# Mutating an antibody Fv against a Zoogloea phosphate ABC transporter substrate-binding protein

Target sequence (possibly one domain of the protein): MQSSAIRKLIIALACTGACSAAQADVVIVVAANNPVGNMSKDQIAQIFTGKAVAFPDGRKAVPIEQGPTSPTRSEFHVKVTGKDAAQLKAYWSKVIFSGAGQPPREVGSADEMRKAVSSDANAIGYLEKSQIDSSLKVILTP

Starting Fv, with heavy (HC) and light (LC) chains each numbered sequentially: VH: DVQLKQSGSSLVQPSQSLSVTCTVSGFSLTDDFIHWVRQSPGKGLEWLGVIFPDGETEYNAAFISRLSITKDNSKSQVFFKMNSLQARDTAIYYCARITFGESYIIMMDYWGQGTSVTVSS VL: DIQVTQTPSSLSASLGGKVTITCKTSQDANKYLAWYQHKPGKGPRLLIHYASKLAPGIPSRFSGSGSGRDYSFSISNLEPEDIATYYCLQYYKYATFGGGTKLEIK

Modelled complex:
């Protein structure tokens, strides 16, 4: 086994593969009966940071968050809000402490996310693409 | 280990300023809030103000005209200055890390050892 | 600013007994209310956060409850180490301590 060139390629591929596999395929979802169409990354980010409280059509938007250990949550926030876990904690801590809002409700599993989003026409959430079903509609693949 | 170590003066004449430095270790000032709280014989605990990770500050309205909190992230230091001290400002002054944990509920708090300040009459 | 009214200002109770302290806030604190113990010569000690959650290492004989503007804190099975002053803290809109409750055990 050639040690230097093969090890460099394996390390580079493993790092790329691990990073991609951990963060691949997040999609932003609403209930299938939600009339909203596709939304921009910035519009979704404003809802998930509490800066917007409505969909573009004026209906109330209710963001649903995954738990803090979810790799899908990390991928969503890096791609959509631009925040890592520490930055997200600092952001919401300041919003709460300033009395300017409260963070989104959290759910504990992909099944809970599907149920929370599909049962509320005003909810917006996120899942891995493989975790959606016909009860949900994808409004962005970031 | 998280630690907050305080310095600064302990005896102040009326109308002079108090300066306290809080040096932190075990965490980054870019991640967590630093609050200032005092304990006085007459009023118990009072929140004085906070400096956020982004460097913005908020102060208790009763102190805003004479209070300044700043920091140096690279030195892990927070600087507390209060002007125009009077006898009623005699207290123990604390810096504290009070942060929201996972799911935005306070998980831990850590306090400096306190700086005893006496304002002579 | 959210004002906080803590009652009573002092309590006297027997070992093994139960005490309850209340805090009322001038605005909805949304359960962002904590309870601290303070003893002379020591820094404040967090007991309860988010209205009802025990801080790490705190015995379950300490409890908290409430929502909106009305919060309460109880100590059951009082022990000599519980002699202290207790403070609530609202932390939804900046921070405000209650006036404190001095607990004596007779």
């Amino acid at each position: 086994m050639q040690s230097s060139a093969i090890r460099k390629l394996i390390i580079a591929l493993a790092c790329t593969g691990a990073c991609s596999a951990a963060q691949a395929d997040v999609v932003i979802v609403v209930a299938a009966n939600n009339p909203v169409g596709n939304m921009s990354k910035d519009q979704i980010a404003q809802i998930f940071t509490g800066k917007a409280v409505a969909f573009p059509d004026g209906r109330k938007a209710v963001p649903i968050e995954q738990g803090p250990t979810s790799p899908t949550r990390s991928e969503f926030h890096v791609k959509v809000t631009g925040k890592d876990a520490a930055q997200l904690k600092a952001y919401w801590s300041k919003v709460i402490f300033s009395g300017a809002g409260q963070p989104p409700r959290e759910v504990g599993s992909a099944d809970e996310m599907r149920k929370a989003v599909s049962s509320d026409a005003n909810a917006i959430g996120y899942l891995e693409k493989s975790q959606i079903d016909s009860s949900l509609k994808v409004i962005l693949t970031p | 280990d998280v630690q907050l170590k305080q310095s600064g003066s302990s005896l102040v004449q009326p109308s002079q300023s108090l300066s306290v430095t809080c040096t932190v270790s075990g965490f980054s000032l870019t991640d967590d809030f630093i609050h200032w709280v005092r304990q006085s014989p007459g009023k118990g605990l009072e929140w004085l103000g906070v400096i956020f990770p982004d460097g913005e500050t908020e102060y208790n309205a009763a102190f805003i005209s004479r209070l300044s909190i700043t920091k140096d992230n690279s030195k892990s230091q927070v600087f507390f200055k209060m002007n125009s001290l009077q006898a009623r400002d005699t207290a123990i002054y604390y810096c504290a890390r009070i942060t929201f944990g996972e799911s935005y509920i306070i998980m831990m708090d850590y306090w400096g050892q306190g700086t005893s300040v006496t304002v002579s009459s | 600013d959210i004002q906080v009214t803590q009652t009573p200002s002092s309590l006297s109770a027997s070992l093994g007994g139960k005490v309850t302290i209340t805090c009322k806030t001038s605005q909805d604190a949304n359960k962002y209310l904590a309870w601290y113990q303070h003893k002379p010569g020591k820094g404040p000690r967090l007991l309860i956060h988010y209205a009802s959650k025990l801080a790490p290492g705190i015995p379950s004989r300490f409890s908290g409850s409430g929502s909106g503007r009305d919060y309460s804190f109880s100590i059951s099975n009082l022990e000599p180490e519980d002699i202290a002053t207790y403070y609530c803290l609202q932390y939804y809109k900046y921070a405000t301590f209650g006036g404190g409750t001095k607990l004596e055990i007779k």

All structures and mutational effects here are computed predictions, not measurements.

## The aromatic side chains

Design 1 combines HC F52→Q, HC Y104→F and LC Y32→V. In the starting Fv, our first incumbent, HC F52 rests against target K94 and F97, and LC Y32 against target I96 and Q102. HC Y104, in CDR-H3, hydrogen-bonds to target R73 and contacts K89, W92, I96 and P103. Introduce these mutations and you get a steep decline in predicted binding. No reliable pose emerges. Losing two rings and a hydroxyl may be responsible, but their effects cannot be separated.

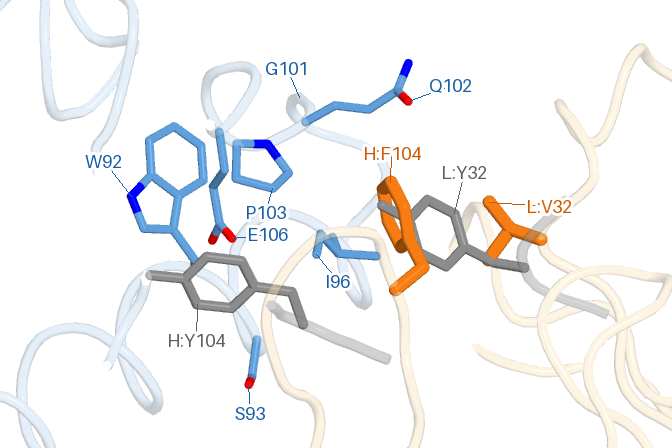
HC Y104→F and LC Y32→V laid onto the incumbent's pose near target W92, I96 and Q102, with old side chains gray, new ones orange and target residues blue. Each close-up shows one of several predicted models, with close polar atoms joined by dashes; some don't hold up in repeat predictions, and the text doesn't count them.

Design 2 pairs HC F33→Y with HC Y104→P, changing the CDR-H1 ring that touches target S93, K94 and F97 along with the CDR-H3 tyrosine. The verdict is reduced predicted binding. HC Y33 keeps only target S93, and HC P104 makes no lasting contact. Proline lacks tyrosine's reach and restricts the backbone, which may explain why nearby HC F100 and E102 also lose contacts.

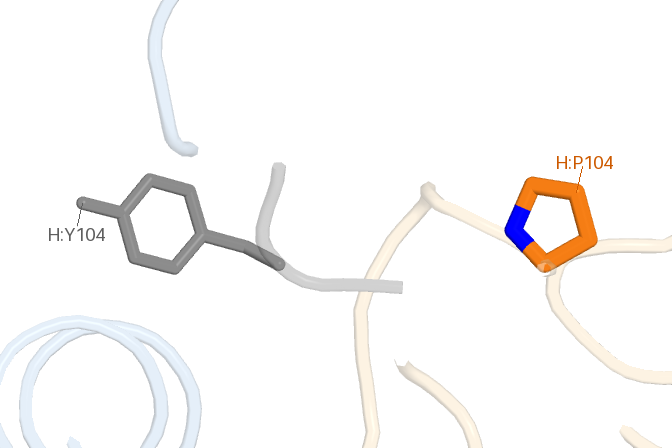
HC Y104→P, with the old binder laid onto the new pose and no target residue close enough to draw.

Design 3 carries HC T99→D, HC F100→I and LC Y92→R. HC T99 grazes target K89, HC F100 lies against target S93 and I96, and LC Y92 covers target I96 and G99, with a backbone hydrogen bond to the latter. The predicted verdict: a loss. HC D99 forms a salt bridge with target K89, but HC I100 and LC R92 only skim the surface. The new ion pair apparently cannot offset the poorer packing.

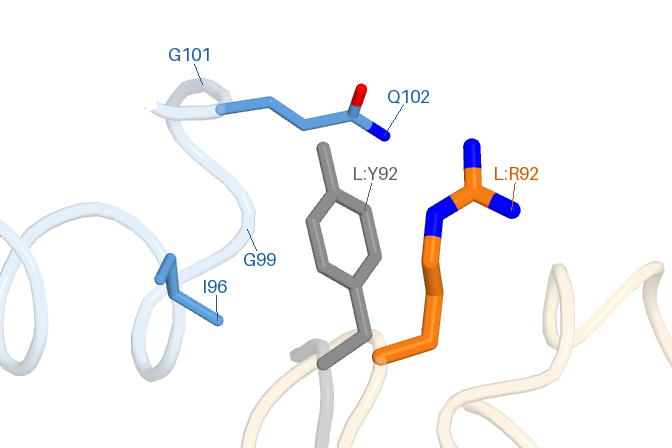
LC Y92→R beside target I96, G99, G101 and Q102.

Design 4 makes HC F52→R, HC Y104→N and LC Y32→D, at the rings that meet target F97, W92 and I96, respectively. Once these are in the sequence, predicted affinity is far lower. Again the Fv cannot be placed with confidence. Polar and charged side chains are probably poor partners for these hydrophobic residues.

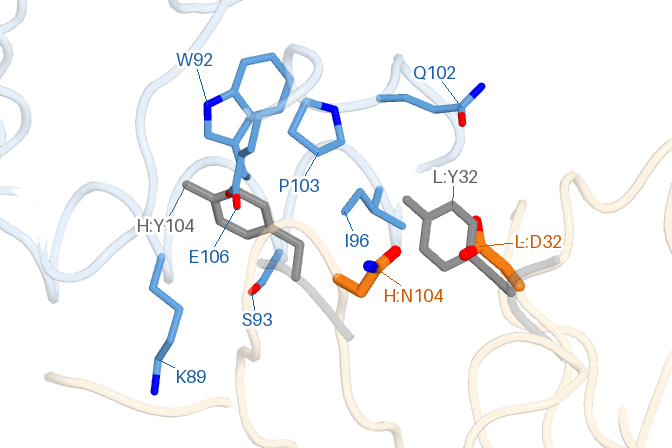
HC Y104→N and LC Y32→D laid onto the incumbent's pose near target K89, W92, I96 and Q102.

## CDR-H3 and the surrounding loops

Design 5 has HC F100→G, removing the ring against target S93 and I96, and LC N30→R, at a CDR-L1 contact with target Q102. Carrying both, the binder is about level with the incumbent in predicted binding. HC G100 only brushes target K89, while LC R30 still meets Q102. The ring at HC 100 seems dispensable, unless the arginine compensates.

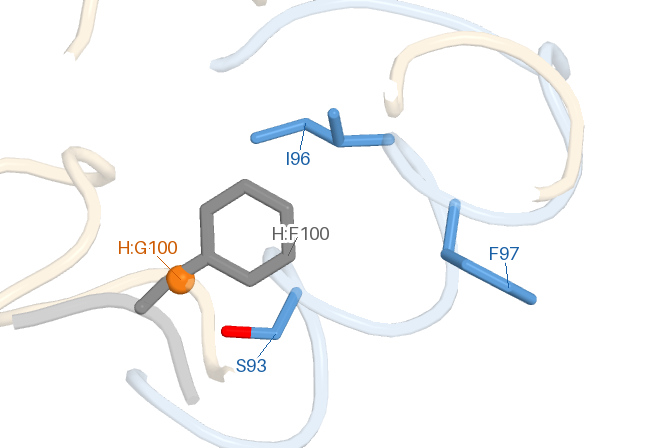
HC F100→G near target S93, I96 and F97.

Design 6 alters the binder by HC S103→T and HC Y104→Q, neighbors that hydrogen-bond to target E106 and R73, respectively. Its modelled grip is thereby loosened. HC T103 only grazes target E106, and HC Q104 finds no stable partner. Glutamine can form hydrogen bonds but has no broad ring to lay against target W92 and P103, a plausible part of the cost.

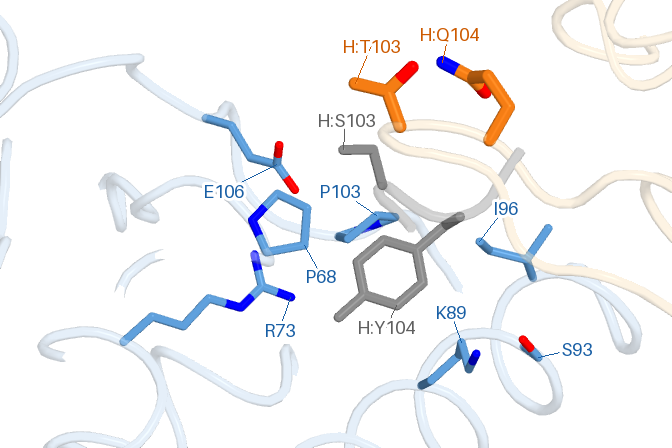
HC S103→T and HC Y104→Q near target R73, K89, P103 and E106.

Design 7 introduces LC Y32→R, LC Y91→D and LC Y92→R, replacing tyrosines that together cover target I96, F97, G99 and Q102. What you get is essentially no shift in predicted binding. The arginines touch lightly, LC D91 makes no sustained contact, and the bond from HC S103 to target E106 disappears. The contacts do not explain this tolerance, but it cautions against blaming LC 32 or 92 alone for earlier losses.

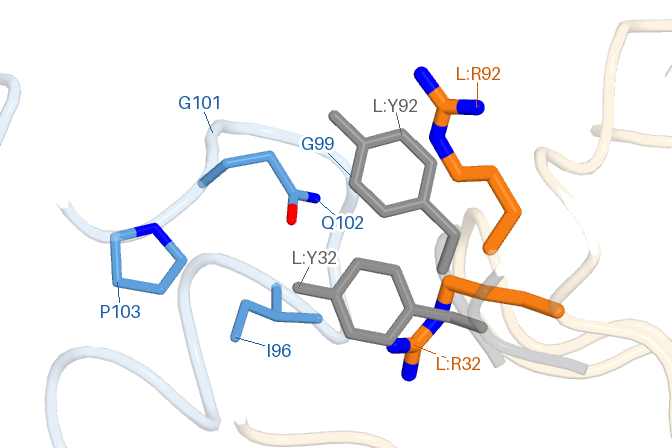
LC Y32→R and LC Y92→R near target I96, G99 and Q102.

Design 8 combines HC E56→W, at a CDR-H2 salt bridge with target K94, and HC G101→E, at a glancing contact with target K89. The verdict is roughly unchanged predicted binding. HC W56 lies against target K94, while HC E101 has no regular partner. Packing along the lysine may substitute for pairing with its charge.

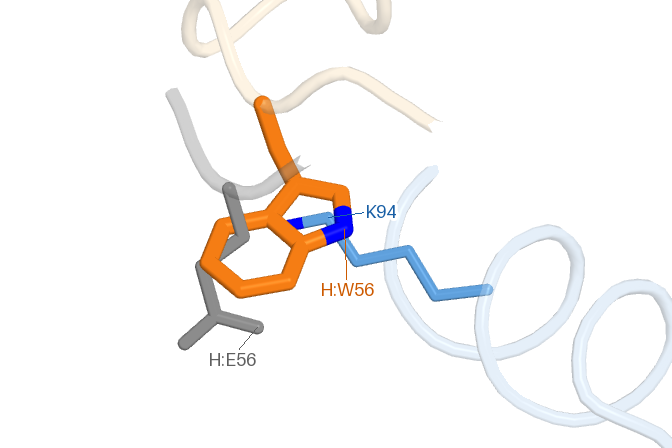
HC E56→W beside target K94.

## The loops around target I96 and F97

Design 9 makes LC K93→G and LC Y94→G in CDR-L3. The lysine touches target G99, while the tyrosine contacts target F97 and S98 and bonds backbone to backbone with F97. The predicted verdict: a gain, making this the incumbent.

LC G94 keeps that bond, and LC G93 adds backbone hydrogen bonds to target I96 and F97. LC Y92 now bonds to the backbone of target G101, and LC N30 to target Q102. Small, flexible glycines probably let the loop settle closer to the end of the target helix, where backbone groups are available for bonding.

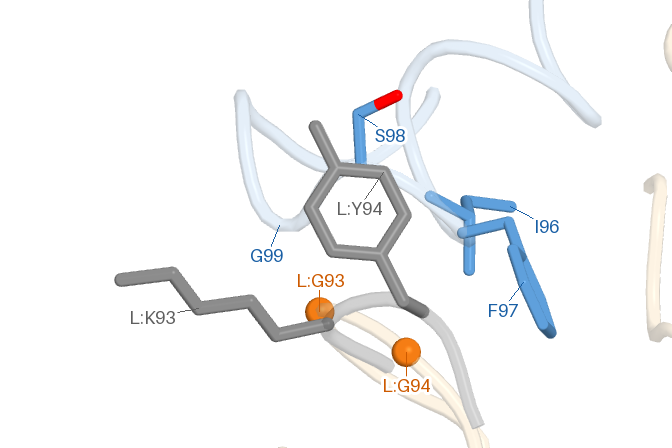
LC K93→G and LC Y94→G beside target I96, F97, S98 and G99.

Design 10 adds HC F100→M, HC G101→T and HC I106→P. In the incumbent, HC F100 meets target K89 and S93, HC G101 has no persistent contact, and HC I106 meets target S93 and I96. With these in the sequence, predicted affinity is higher, and design 10 becomes the incumbent.

HC M100 extends its contacts to target W92, HC T101 brushes K89, and HC P106 sits against I96 and F97. HC I98 also reaches target F97, although HC D32 loses its salt bridge to K89. Flexible methionine may fit the helix better while proline steadies the loop, but no mutation can be credited alone.

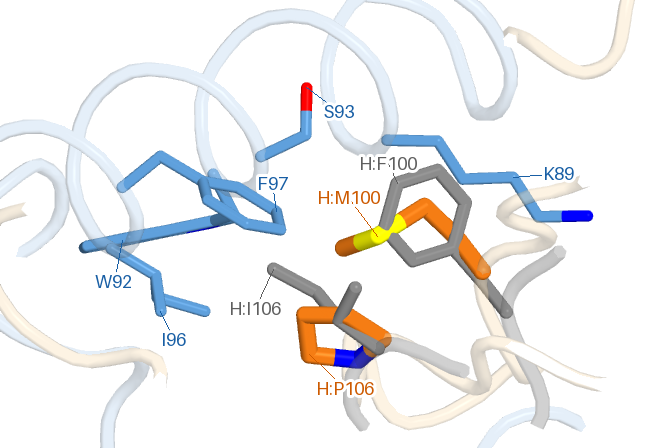
HC F100→M and HC I106→P against target K89, W92, S93, I96 and F97.

Design 11 makes LC G93→T and LC G94→V, where the glycines bond to the backbone of target I96 and F97. Carrying them, the binder is severely impaired in predicted binding relative to the incumbent. Both bonds vanish, leaving the new residues touching only target G99. Their β-branched side chains probably prevent the close approach that glycine allows.

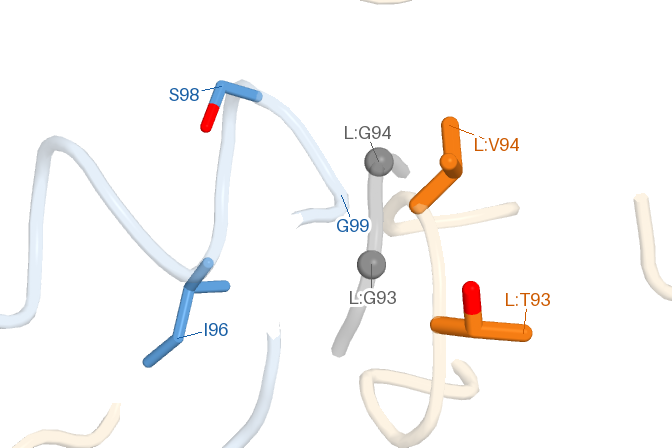
LC G93→T and LC G94→V near target I96, S98 and G99, with the old binder laid onto the new pose.

Design 12 alters HC I98→L, at a contact with target F97, and LC N30→Y, at a hydrogen bond to target Q102. The modelled grip stays about as it was. HC L98 only grazes target S93, but HC H35 regains F97, perhaps compensating. LC Y30 touches target Q102 without the hydrogen bond, suggesting that this bond is optional.

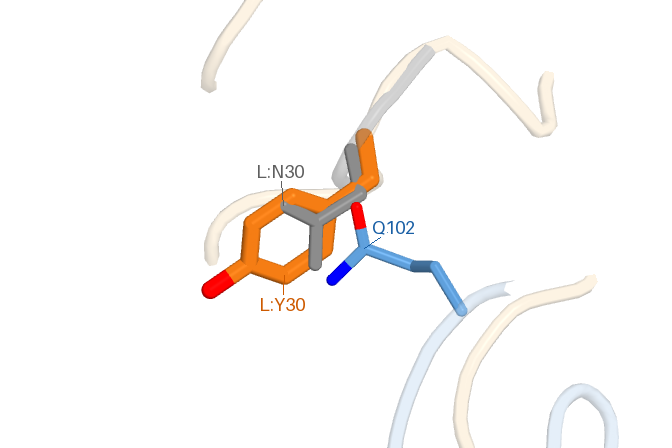
LC N30→Y beside target Q102.

Design 13 introduces HC S103→R, LC G93→H and LC G94→E, replacing the hydrogen-bond partners of target E106, I96 and F97. What you get is a sharp decline in predicted binding. No trustworthy pose remains. Crowding at the glycine positions would agree with design 11, though the arginine may contribute.

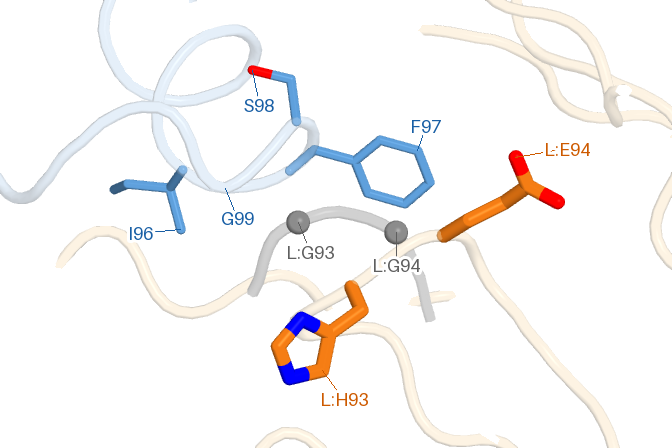
LC G93→H and LC G94→E near target I96, F97, S98 and G99.

## CDR-H2 and the light-chain tyrosines

Design 14 carries HC F52→I, HC D54→E and HC E58→S. HC F52 lies against target S93, K94 and F97, HC D54 forms a salt bridge with K94, and HC E58 brushes target S98. The verdict is greatly reduced predicted binding. HC I52 and S58 hold no contact, and HC E54 merely grazes target A90. Retaining hydrophobicity and charge appears insufficient here when shape and length change.

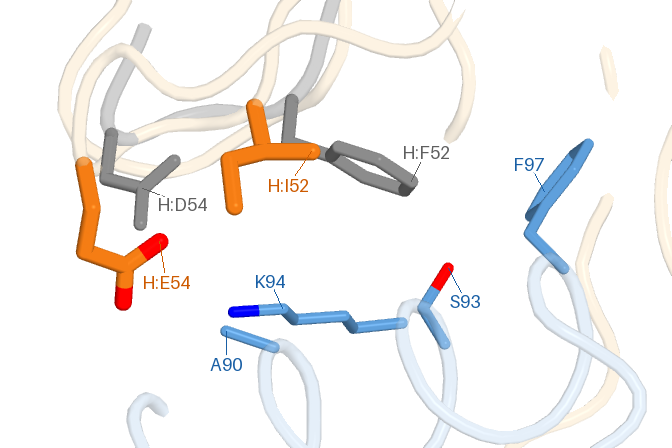
HC F52→I and HC D54→E near target A90, S93, K94 and F97.

Design 15 combines HC T101→N, LC Y50→F and LC Y92→W. HC T101 and LC Y50 lightly touch target K89 and Q102, respectively. LC Y92 covers target I96, G99 and G101 and bonds to the backbone of both glycines. The predicted verdict: a loss. Both light contacts go, as does a salt bridge from HC E102 to target K89. LC W92 also reaches target Q102 but forfeits the hydrogen bonds, which its extra bulk may not repay.

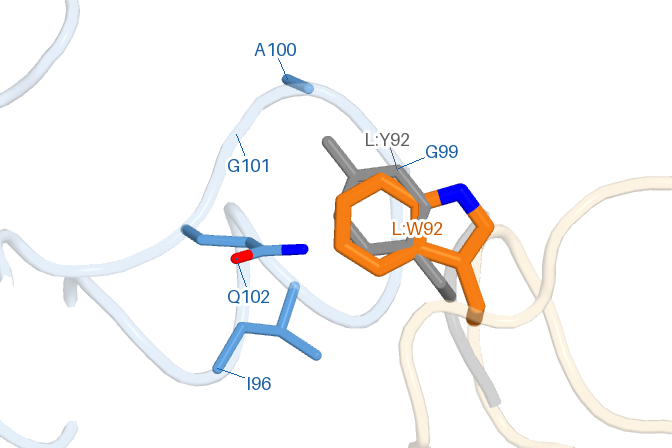
LC Y92→W against target I96 and G99 through Q102.

## What the target asks of a binder

Design 10 is the best overall, with a confidently modelled interface and far better predicted binding than the start. It carries LC K93→G, LC Y94→G, HC F100→M, HC G101→T and HC I106→P.

Final sequence: VH: DVQLKQSGSSLVQPSQSLSVTCTVSGFSLTDDFIHWVRQSPGKGLEWLGVIFPDGETEYNAAFISRLSITKDNSKSQVFFKMNSLQARDTAIYYCARITMTESYIPMMDYWGQGTSVTVSS VL: DIQVTQTPSSLSASLGGKVTITCKTSQDANKYLAWYQHKPGKGPRLLIHYASKLAPGIPSRFSGSGSGRDYSFSISNLEPEDIATYYCLQYYGGATFGGGTKLEIK

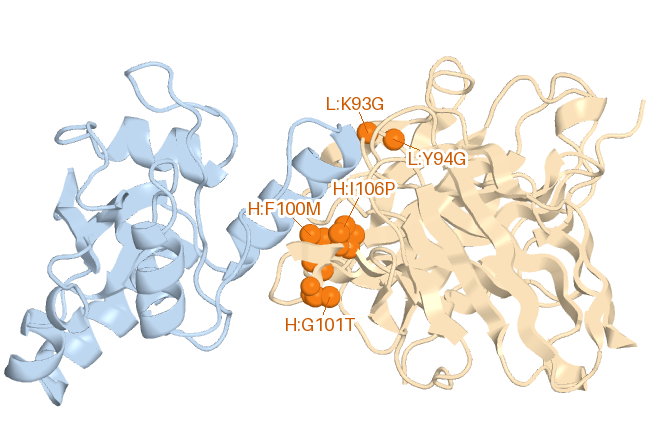
The final complex, with the target pale blue, the binder pale orange and side chains that differ from the start as orange spheres.

The predictions favor hydrophobic cover for target W92, I96 and F97, supplied by HC F33, F52, M100, Y104 and P106 with help from light-chain tyrosines. They favor glycine at LC 93 and 94 for backbone bonding to target I96 and F97, and tyrosine at LC 92 along the adjoining loop. Around this core, HC D54 and E56 pair with target K94, HC E102 with K89, HC S103 with E106, and HC Y104 with R73.

LC 30 and HC 56 appear more tolerant of change. The predictions disfavor branched or bulky side chains at LC 93 and 94, and every design replacing HC F52 or Y104 fares worse, although neither is ever mutated alone.